Mutating an antibody Fv against a Bacillus DUF3221 protein

The target was a DUF3221 domain-containing protein from Bacillus.

Target sequence: MKDSYNQNKTTAPFSKKGILLCKEETSLLLINNKTPLKSDDSLNTHLLIDKYKDDLIIIDLTKVDSKELSQGQTIEIWFDELQESFPPKATVEKYKIIMDKNK

Starting Fv, numbered sequentially along each chain: VH: EVKLLESGGGLVKPGGSLKLSCTASGIDKEDYYESWVRQIPEKRLEWVASILLGERILYPDSVAGRFTISRDNVRNILYLQMSSLRSEDTALYYCARRYSKLYWGQGTLVTVSS VL: DIVMTQAAFSNPVTLGTSASISCRSTKSVLKSDGNNQLYWYLQKPGQSPQLLIYQGSNRASGVPNRFSSSGSGTDFTLRISRVEAEDVGVYYCAQKKSGYTTFGGGTKLEIK

Co-folded model of the target and the binder:
């Protein structure tokens, strides 16, 4: 085991910020300072992946209470491991909703 | 198109140090995965270091404590600092960097010999 | 550590026929989310490796559908239908469970 940062598992050592895209069975984090268009709300997961490709992370929210999360929020997620799928996938251990100042 | 080019290989004595570089062109996004993989001629591939999402750093036991992967984000250069080199570190060193596809460079040869 | 085992050679194949390449791991590469952390790479003569299959059975972008991978847990098979001359090279399996990668020894595919 050569992960020099995460031997104790007391906190998830890695984080990413992005804009949450909520879909029926899958949630996505749009990273790299990309902002979704309103028309993206009608795209399913497959079409979003085709459009944004390497600007997405698939996020698994099963370990957190996601009731406060909604489409289009800017959030930060914390995770222990990143799966090397296309797009990559992370299991969210903790999240923070970034406050929208003035809208 | 993305192109990767490794450099910094050469001949070095056992116990010595060497710093490899991997430059990239055609990239204007954050990398998902950045790795160094080595290959002894006519032998299997061996992974030696990764950075995941620019944050999680991983090494196998064979190089832990001797190799350091790092990145210059401004110039978009991936590095492998190798120290305490041994003859078994002799190999062709590839960088591999992932975006929508996995890209590999051509490799840079490191020879550790007296 | 998870050891990945491949035969060093497949039987030489006639163009247009099928080939199969086996890979075994000493421990299951299936994660609790149902995904096998198994990858296939091709290294053509004189070239860098290229990804063919990720996470058990998914073809990488640009890989023809005549390449397929099956299996789960510890036993995996890469099948190449209608083998072409450009398929010559060494095929590596690899596991990436928890991000730590180990490669098999590679299986050389040859054309008769």

Every structure and outcome described here was predicted by a model, and none was measured in an experiment.

1. The first candidate carried VL Ser98→Asn in CDR-L3, where the serine backbone hydrogen-bonded to target Glu81. Predicted affinity was essentially unchanged, and the starting design remained the incumbent. Asn98 made no lasting contact, while VH Tyr32 gained one with target Ile57. The bond to Glu81 may have been worth little, or its loss may have been offset.

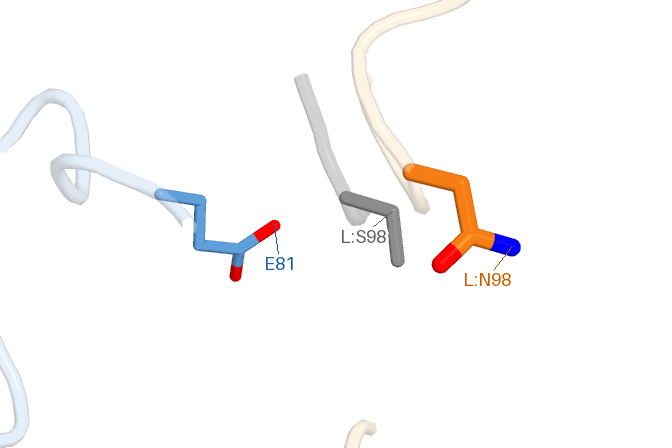
VL Ser98→Asn beside target Glu81, with the old side chain in gray, the new in orange and the target in blue. In every panel, a dashed line is a polar contact in that particular model; the text follows the consensus of the predictions, so the two can differ.

2. VH Leu52→Arg in CDR-H2 was paired with VL Lys96→Tyr in CDR-L3. The leucine had no persistent contact, whereas the lysine formed a salt bridge with target Glu84. The candidate underperformed in silico and was dropped. It could not be placed reliably on the target, so its contacts were unknown. Removing the charge that complemented Glu84 was a plausible cause, although the bulky, charged arginine could also have interfered.

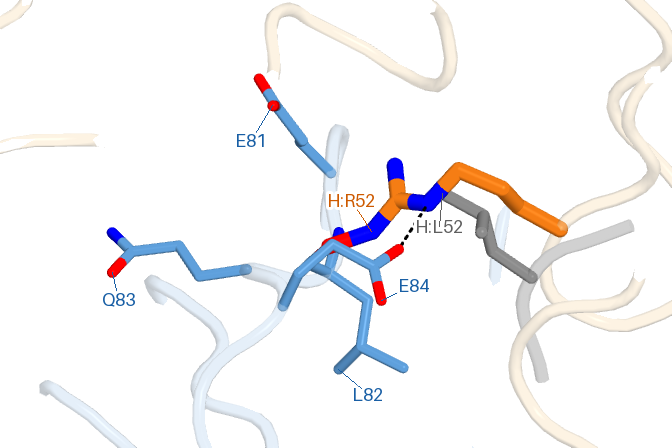
VH Leu52→Arg with target Glu81, Leu82, Gln83 and Glu84.

3. This candidate combined VH Glu55→Pro in CDR-H2 with VH Ser100→Thr in CDR-H3. The glutamate lay against target Phe14, and the serine grazed target Lys53, Asp54 and Phe86. Predicted affinity fell, and the incumbent stood. No dependable binding geometry emerged to explain the result. Proline restricts the backbone and threonine branches close to it, so either might have distorted its loop.

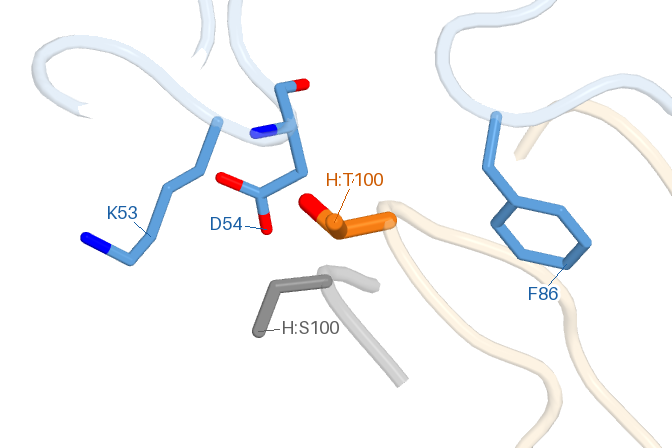
VH Ser100→Thr with target Lys53, Asp54 and Phe86.

4. VH Tyr99→Phe in CDR-H3 accompanied VL Tyr39→Arg in CDR-L1. Both tyrosines made only marginal contacts, the first with target Asp54 and Phe86, the second with target Glu84. The pair was computed to be neutral and was not kept. Phe99 still brushed Asp54, and Arg39 formed a salt bridge with Glu84. That carboxylate already had a partner in VL Lys96, which may explain why another added little.

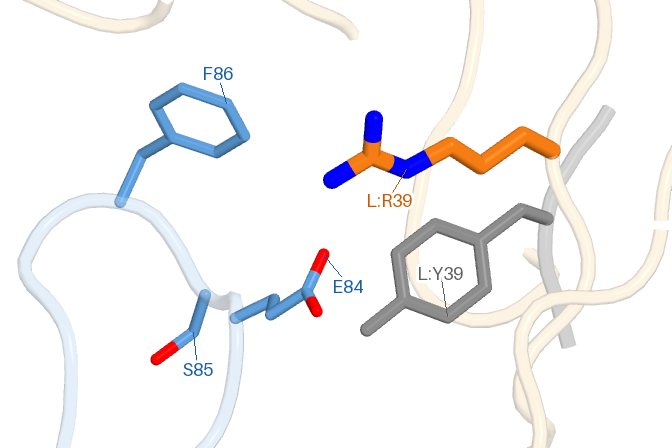
VL Tyr39→Arg with target Glu84, Ser85 and Phe86.

5. VH Glu55→Lys and VH Ser100→Phe replaced the glutamate resting on target Phe14 and the serine at the edge of target Lys53, Asp54 and Phe86. Predicted affinity rose, and this candidate became the incumbent. Lys55 kept the Phe14 contact and added a hydrogen bond to the backbone of target Pro13, while Phe100 settled against Lys53 and Asp54. Lysine can lay its methylenes on a ring while its amine reaches a carbonyl, and phenylalanine offers more surface than serine. Either could have supplied the gain.

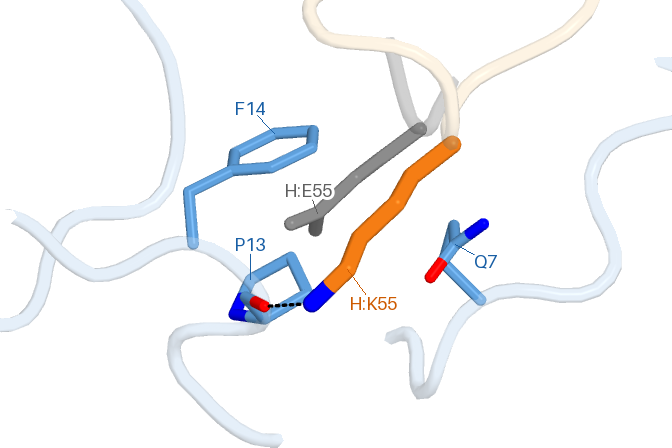
VH Glu55→Lys with target Gln7, Pro13 and Phe14, the old binder superimposed on the new pose.

6. VH Tyr33→Phe in CDR-H1 was made together with VL Lys97→His in CDR-L3. The tyrosine lay against target Leu82 and Glu84 and hydrogen-bonded to the Leu82 backbone; the lysine had no regular partner on the target. The combination was computed to be favorable, and both mutations were carried forward. Phe33 preserved the packing without the hydroxyl, and His97 remained unengaged. Elsewhere, VL Lys31 and VL Gln37 gained contacts with target Gln83, and VL Asp33 formed a salt bridge with target Lys89. CDR-L1 may have become better seated, though neither mutation could be credited alone.

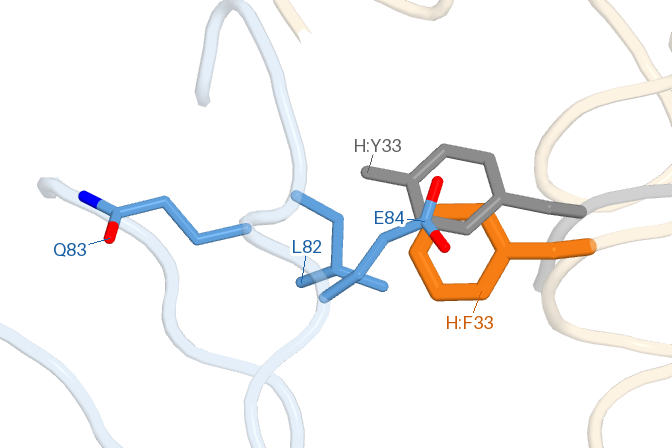
VH Tyr33→Phe with target Leu82, Gln83 and Glu84.

7. The next mutations were VH Tyr32→Asn in CDR-H1 and VH Arg98→Trp in CDR-H3. The tyrosine contacted target Ile31, Leu82 and Pro88 and hydrogen-bonded to the backbone of target Asp54. The arginine lay on target Phe86 and bonded to the backbone of target Ser85. Predicted affinity held level, so the incumbent stayed. Asn32 retained only Leu82, while Trp98 spread across target Glu84, Ser85 and Phe86. The broad indole may have compensated for the lost packing and hydrogen bonds.

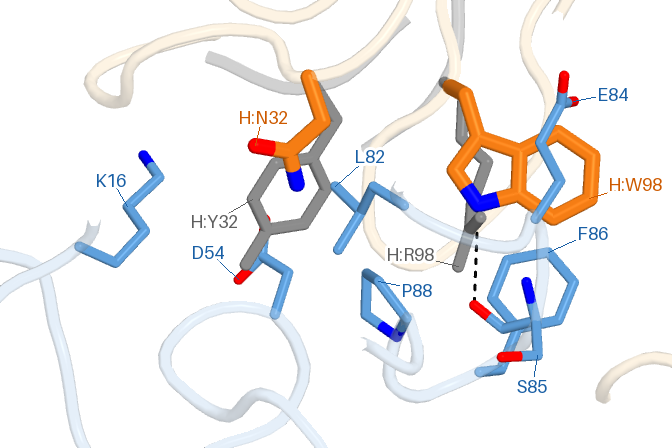
VH Arg98→Trp and VH Tyr32→Asn with target residues including Asp54, Leu82, Glu84, Ser85 and Phe86.

8. Within CDR-L1, VL Asn35→Tyr was combined with VL Gln37→Ser. The asparagine skimmed target Gln83 and Lys89, and the glutamine hydrogen-bonded to Gln83. The candidate roughly matched the incumbent in silico and was set aside. Tyr35 leaned on Gln83, but Ser37 made no stable contact. VL Lys31 lost its contacts with target Glu81 and Gln83, and VL Asp33 its salt bridge with Lys89. New aromatic packing perhaps balanced these losses.

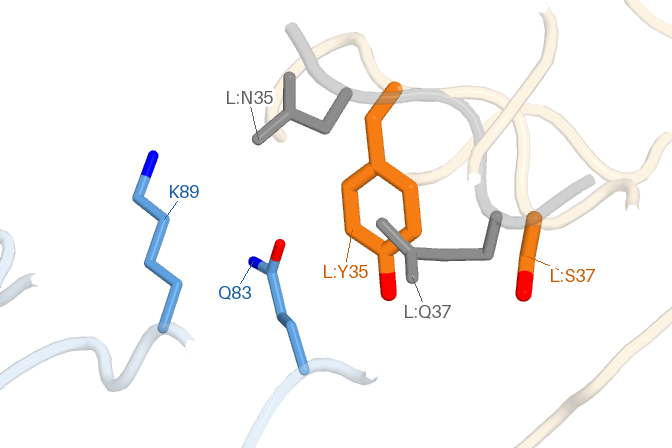
VL Asn35→Tyr and VL Gln37→Ser with target Gln83 and Lys89.

9. VH Leu52→Met and VL Gln37→Glu altered a leucine that just reached target Phe14 and the glutamine bonded to target Gln83. There was no appreciable change in predicted affinity, and neither was retained. Met52 fitted against target Phe14 and Leu82, whereas Glu37 disengaged. Also lost were the contacts of VH Phe100, VL Lys31 and VL Asp33 with target Asp54, Gln83 and Lys89, respectively. Better hydrophobic contact in one place may have been cancelled by a looser fit in others.

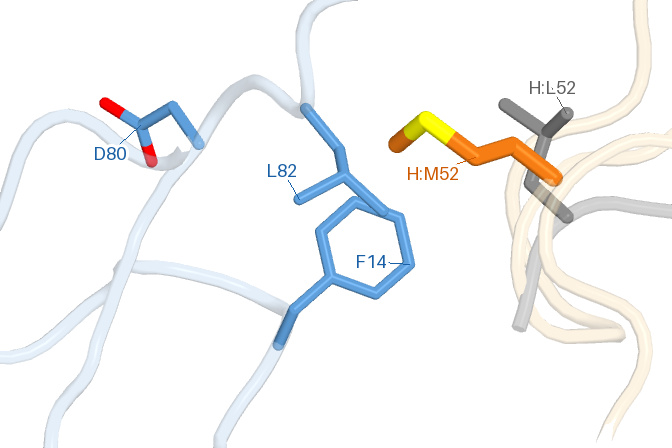
VH Leu52→Met with target Phe14, Asp80 and Leu82.

10. VL Gln37→Met, made alone, removed the amide that hydrogen-bonded to target Gln83. The mutation was predicted to improve binding and entered the incumbent. Met37 packed against Gln83, which now hydrogen-bonded to VL Asn35. VH Phe33 gained contacts with target Gln83 and Pro88, while VH Lys29 drew away from target Asp54 and VL Lys31 from Gln83. Since serine and glutamate had both lost contact here, the position seemed to suit a long nonpolar side chain, with neighbors satisfying the target's amide.

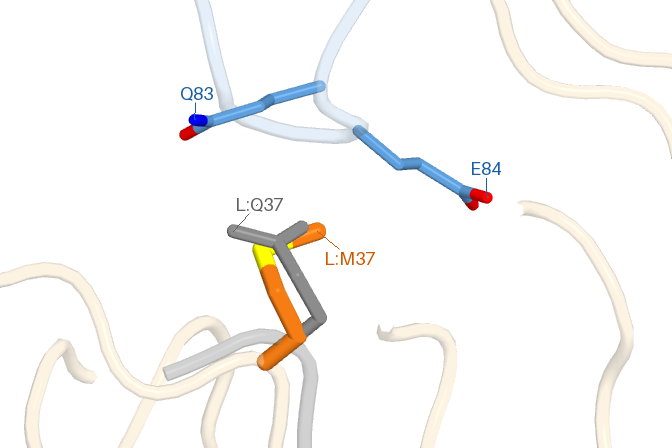
VL Gln37→Met with target Gln83 and Glu84.

11. VL Asp33→Asn and VL Asn35→Ser changed two CDR-L1 residues that hydrogen-bonded to target Gln83. The aspartate also formed a salt bridge with target Lys89, while lying near the like charge of target Asp60. Predicted affinity decreased, and the pair was rejected. Both new residues bonded to Gln83, and Ser35 also to Lys89, but the salt bridge was gone. That attraction may have outweighed the repulsion from Asp60. However, candidates 8 and 9 had lost the bridge at no net cost, so the serine could have shared the responsibility.

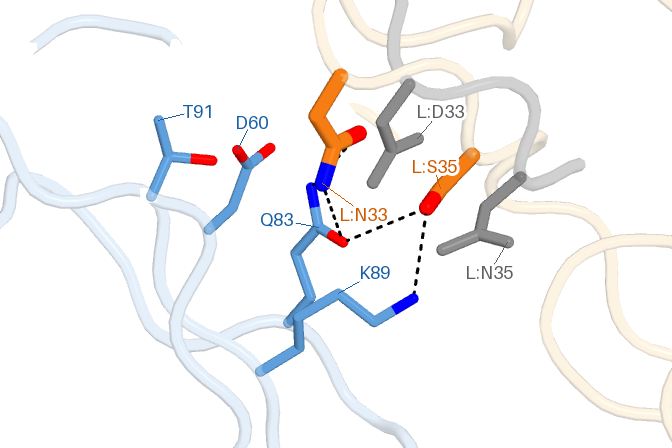
VL Asp33→Asn and VL Asn35→Ser with target Asp60, Gln83, Lys89 and Thr91.

12. VL Ser98→Asn was tried on the current incumbent, in which the serine had no consistent target contact. Its computed effect was negligible, and serine was kept. Asn98 only brushed target Glu81, and VH Phe33 lost its contact with target Gln83. As in candidate 1, the position appeared peripheral.

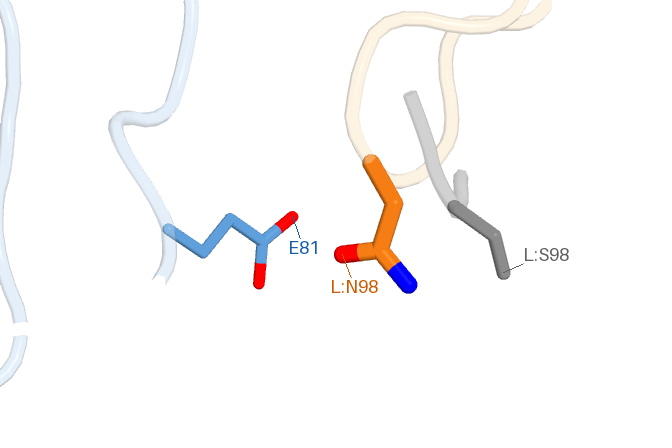
VL Ser98→Asn with target Glu81.

13. VH Lys29→Ser in CDR-H1 was coupled with VL Ser98→Asn. The lysine formed a salt bridge with target Asp55 but sat close to target Lys34; the VL serine was unengaged. Predicted affinity neither rose nor fell appreciably, leaving the incumbent in place. Ser29 lightly touched target Asp54, and Asn98 rested against target Glu81. Removing the lysine took away an attraction and a repulsion together, and the two may have roughly cancelled.

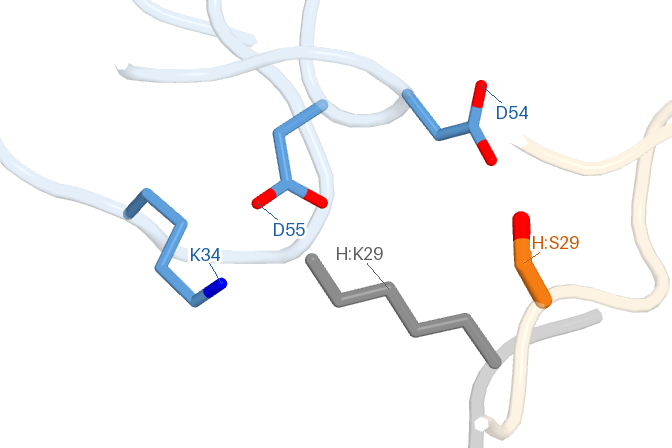
VH Lys29→Ser with target Lys34, Asp54 and Asp55.

14. This candidate carried VH Phe33→Trp and, in CDR-L1, VL Lys31→Arg. The phenylalanine nestled among target Leu82, Gln83, Glu84 and Pro88, and the lysine paired with target Glu81. Predicted affinity fell sharply, and both were discarded. Trp33 kept the same neighbors and added a hydrogen bond to Glu84, while Arg31 kept the salt bridge and reached Gln83. However, VL Met37 lost Gln83, and VL Asp33 parted from target Lys89 and Asp60. Either larger side chain might have displaced CDR-L1, but the contacts did not fully explain so large a fall.

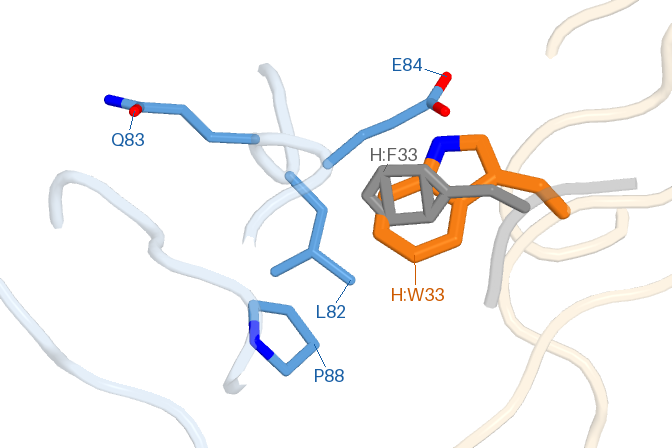
VH Phe33→Trp with target Leu82, Gln83, Glu84 and Pro88.

15. VH Phe100→Tyr was joined by the framework mutation VL Tyr54→Gln. The phenylalanine lay against target Lys53 and bonded through its backbone to target Asp54; the tyrosine covered target Ser85 and Phe86. The pair was predicted to impair binding and was not adopted. VH Tyr100 shifted onto Phe86, Gln54 scarcely reached Ser85 or Phe86, and VL Leu51 lost Phe86. VH Arg98 exchanged its hydrogen bond to Ser85 for simple packing. Disruption of the largely nonpolar cradle around Phe86 was a likely cause, to which either mutation could have contributed.

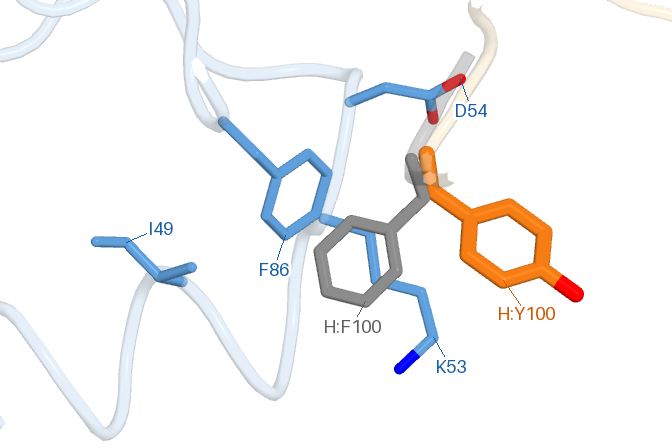
VH Phe100→Tyr with target Ile49, Lys53, Asp54 and Phe86.

16. VL Ala60→Leu enlarged a CDR-L2 residue that had no sustained contact with the target. The candidate performed on a par with the incumbent in silico and did not replace it. Leu60 reached target Phe86, but VH Phe33 lost target Gln83 and Pro88. Packing seemed to have been redistributed with no net benefit.

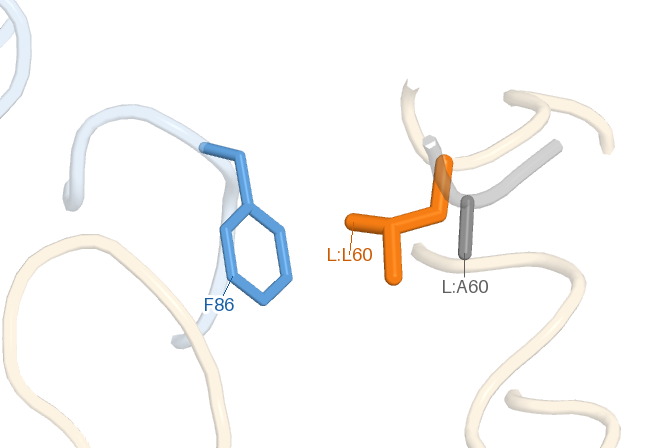
VL Ala60→Leu with target Phe86.

17. VH Ile57→Asn in CDR-H2 was paired with VH Phe100→Asn. The isoleucine backbone hydrogen-bonded to target Ser4, while the phenylalanine contacted target Lys53 and bonded through its backbone to target Asp54. Predicted affinity stayed about the same, and the incumbent was retained. Asn57 lost its hold on the target; Asn100 gave up Lys53 but preserved the backbone bond. A ring at VH position 100 therefore seemed dispensable, as did the bonds to Ser4.

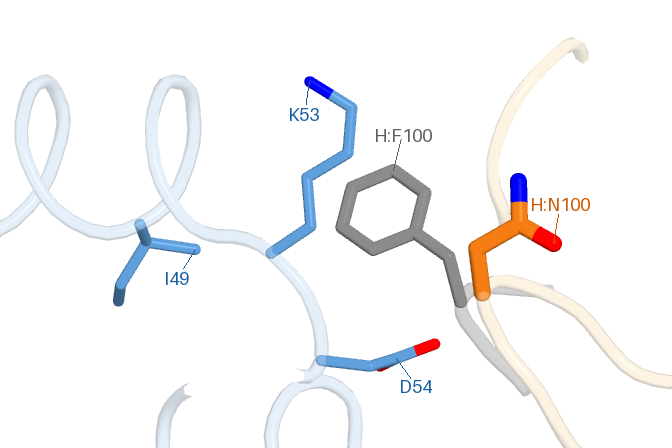
VH Phe100→Asn with target Ile49, Lys53 and Asp54.

The best design was candidate 10, which carried VH Tyr33→Phe, Glu55→Lys and Ser100→Phe, together with VL Gln37→Met and Lys97→His. It far outperformed the starting Fv in silico, and its interface was predicted with moderate confidence.

Final Fv: VH: EVKLLESGGGLVKPGGSLKLSCTASGIDKEDYFESWVRQIPEKRLEWVASILLGKRILYPDSVAGRFTISRDNVRNILYLQMSSLRSEDTALYYCARRYFKLYWGQGTLVTVSS VL: DIVMTQAAFSNPVTLGTSASISCRSTKSVLKSDGNNMLYWYLQKPGQSPQLLIYQGSNRASGVPNRFSSSGSGTDFTLRISRVEAEDVGVYYCAQKHSGYTTFGGGTKLEIK

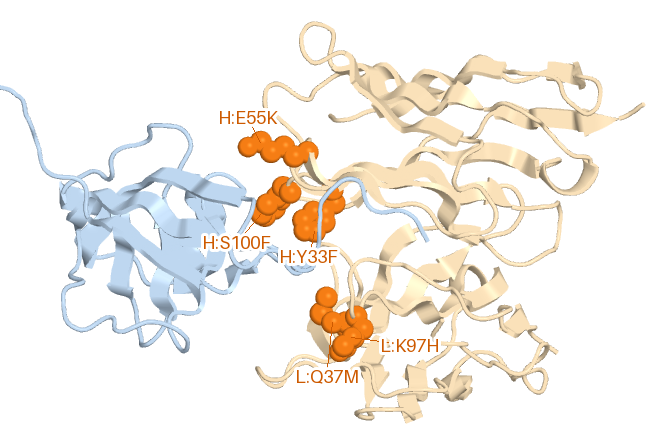
The final complex, with the target in pale blue, the Fv in pale orange and the side chains that differ from the start as orange spheres.

The predictions favored a binder that enclosed the target loop from Glu81 to Pro88. A modest aromatic ring, VH Phe33, lay against this loop beside VH Tyr32. Target Gln83 was best served by nonpolar packing from VL Met37, the only gain traced to a single mutation, and by hydrogen bonds from VL Asp33, Asn35 and Gln55. VL Leu51, VL Tyr54 and VH Arg98 supplied broad surfaces around target Phe86. Complementary charges bordered this core, with VL Lys31, Lys96 and Asp33 facing target Glu81, Glu84 and Lys89, respectively. Outside the loop, target Phe14 was met by the aliphatic surfaces of VH Leu52, Leu53, Lys55 and Arg56, while VH position 100 accepted phenylalanine or asparagine, each keeping a backbone bond to target Asp54.

The predictions disfavored extra bulk at VH position 33 with VL position 31, and candidates that removed the charge of VL Lys96 or Asp33, removed the ring of VL Tyr54, or put proline at VH position 55. Each of these warnings came from paired mutations, so none convicted a single residue. Added contacts at VL positions 39, 60 and 98 brought no computed gain, suggesting that a new contact should be weighed against what it duplicates or displaces.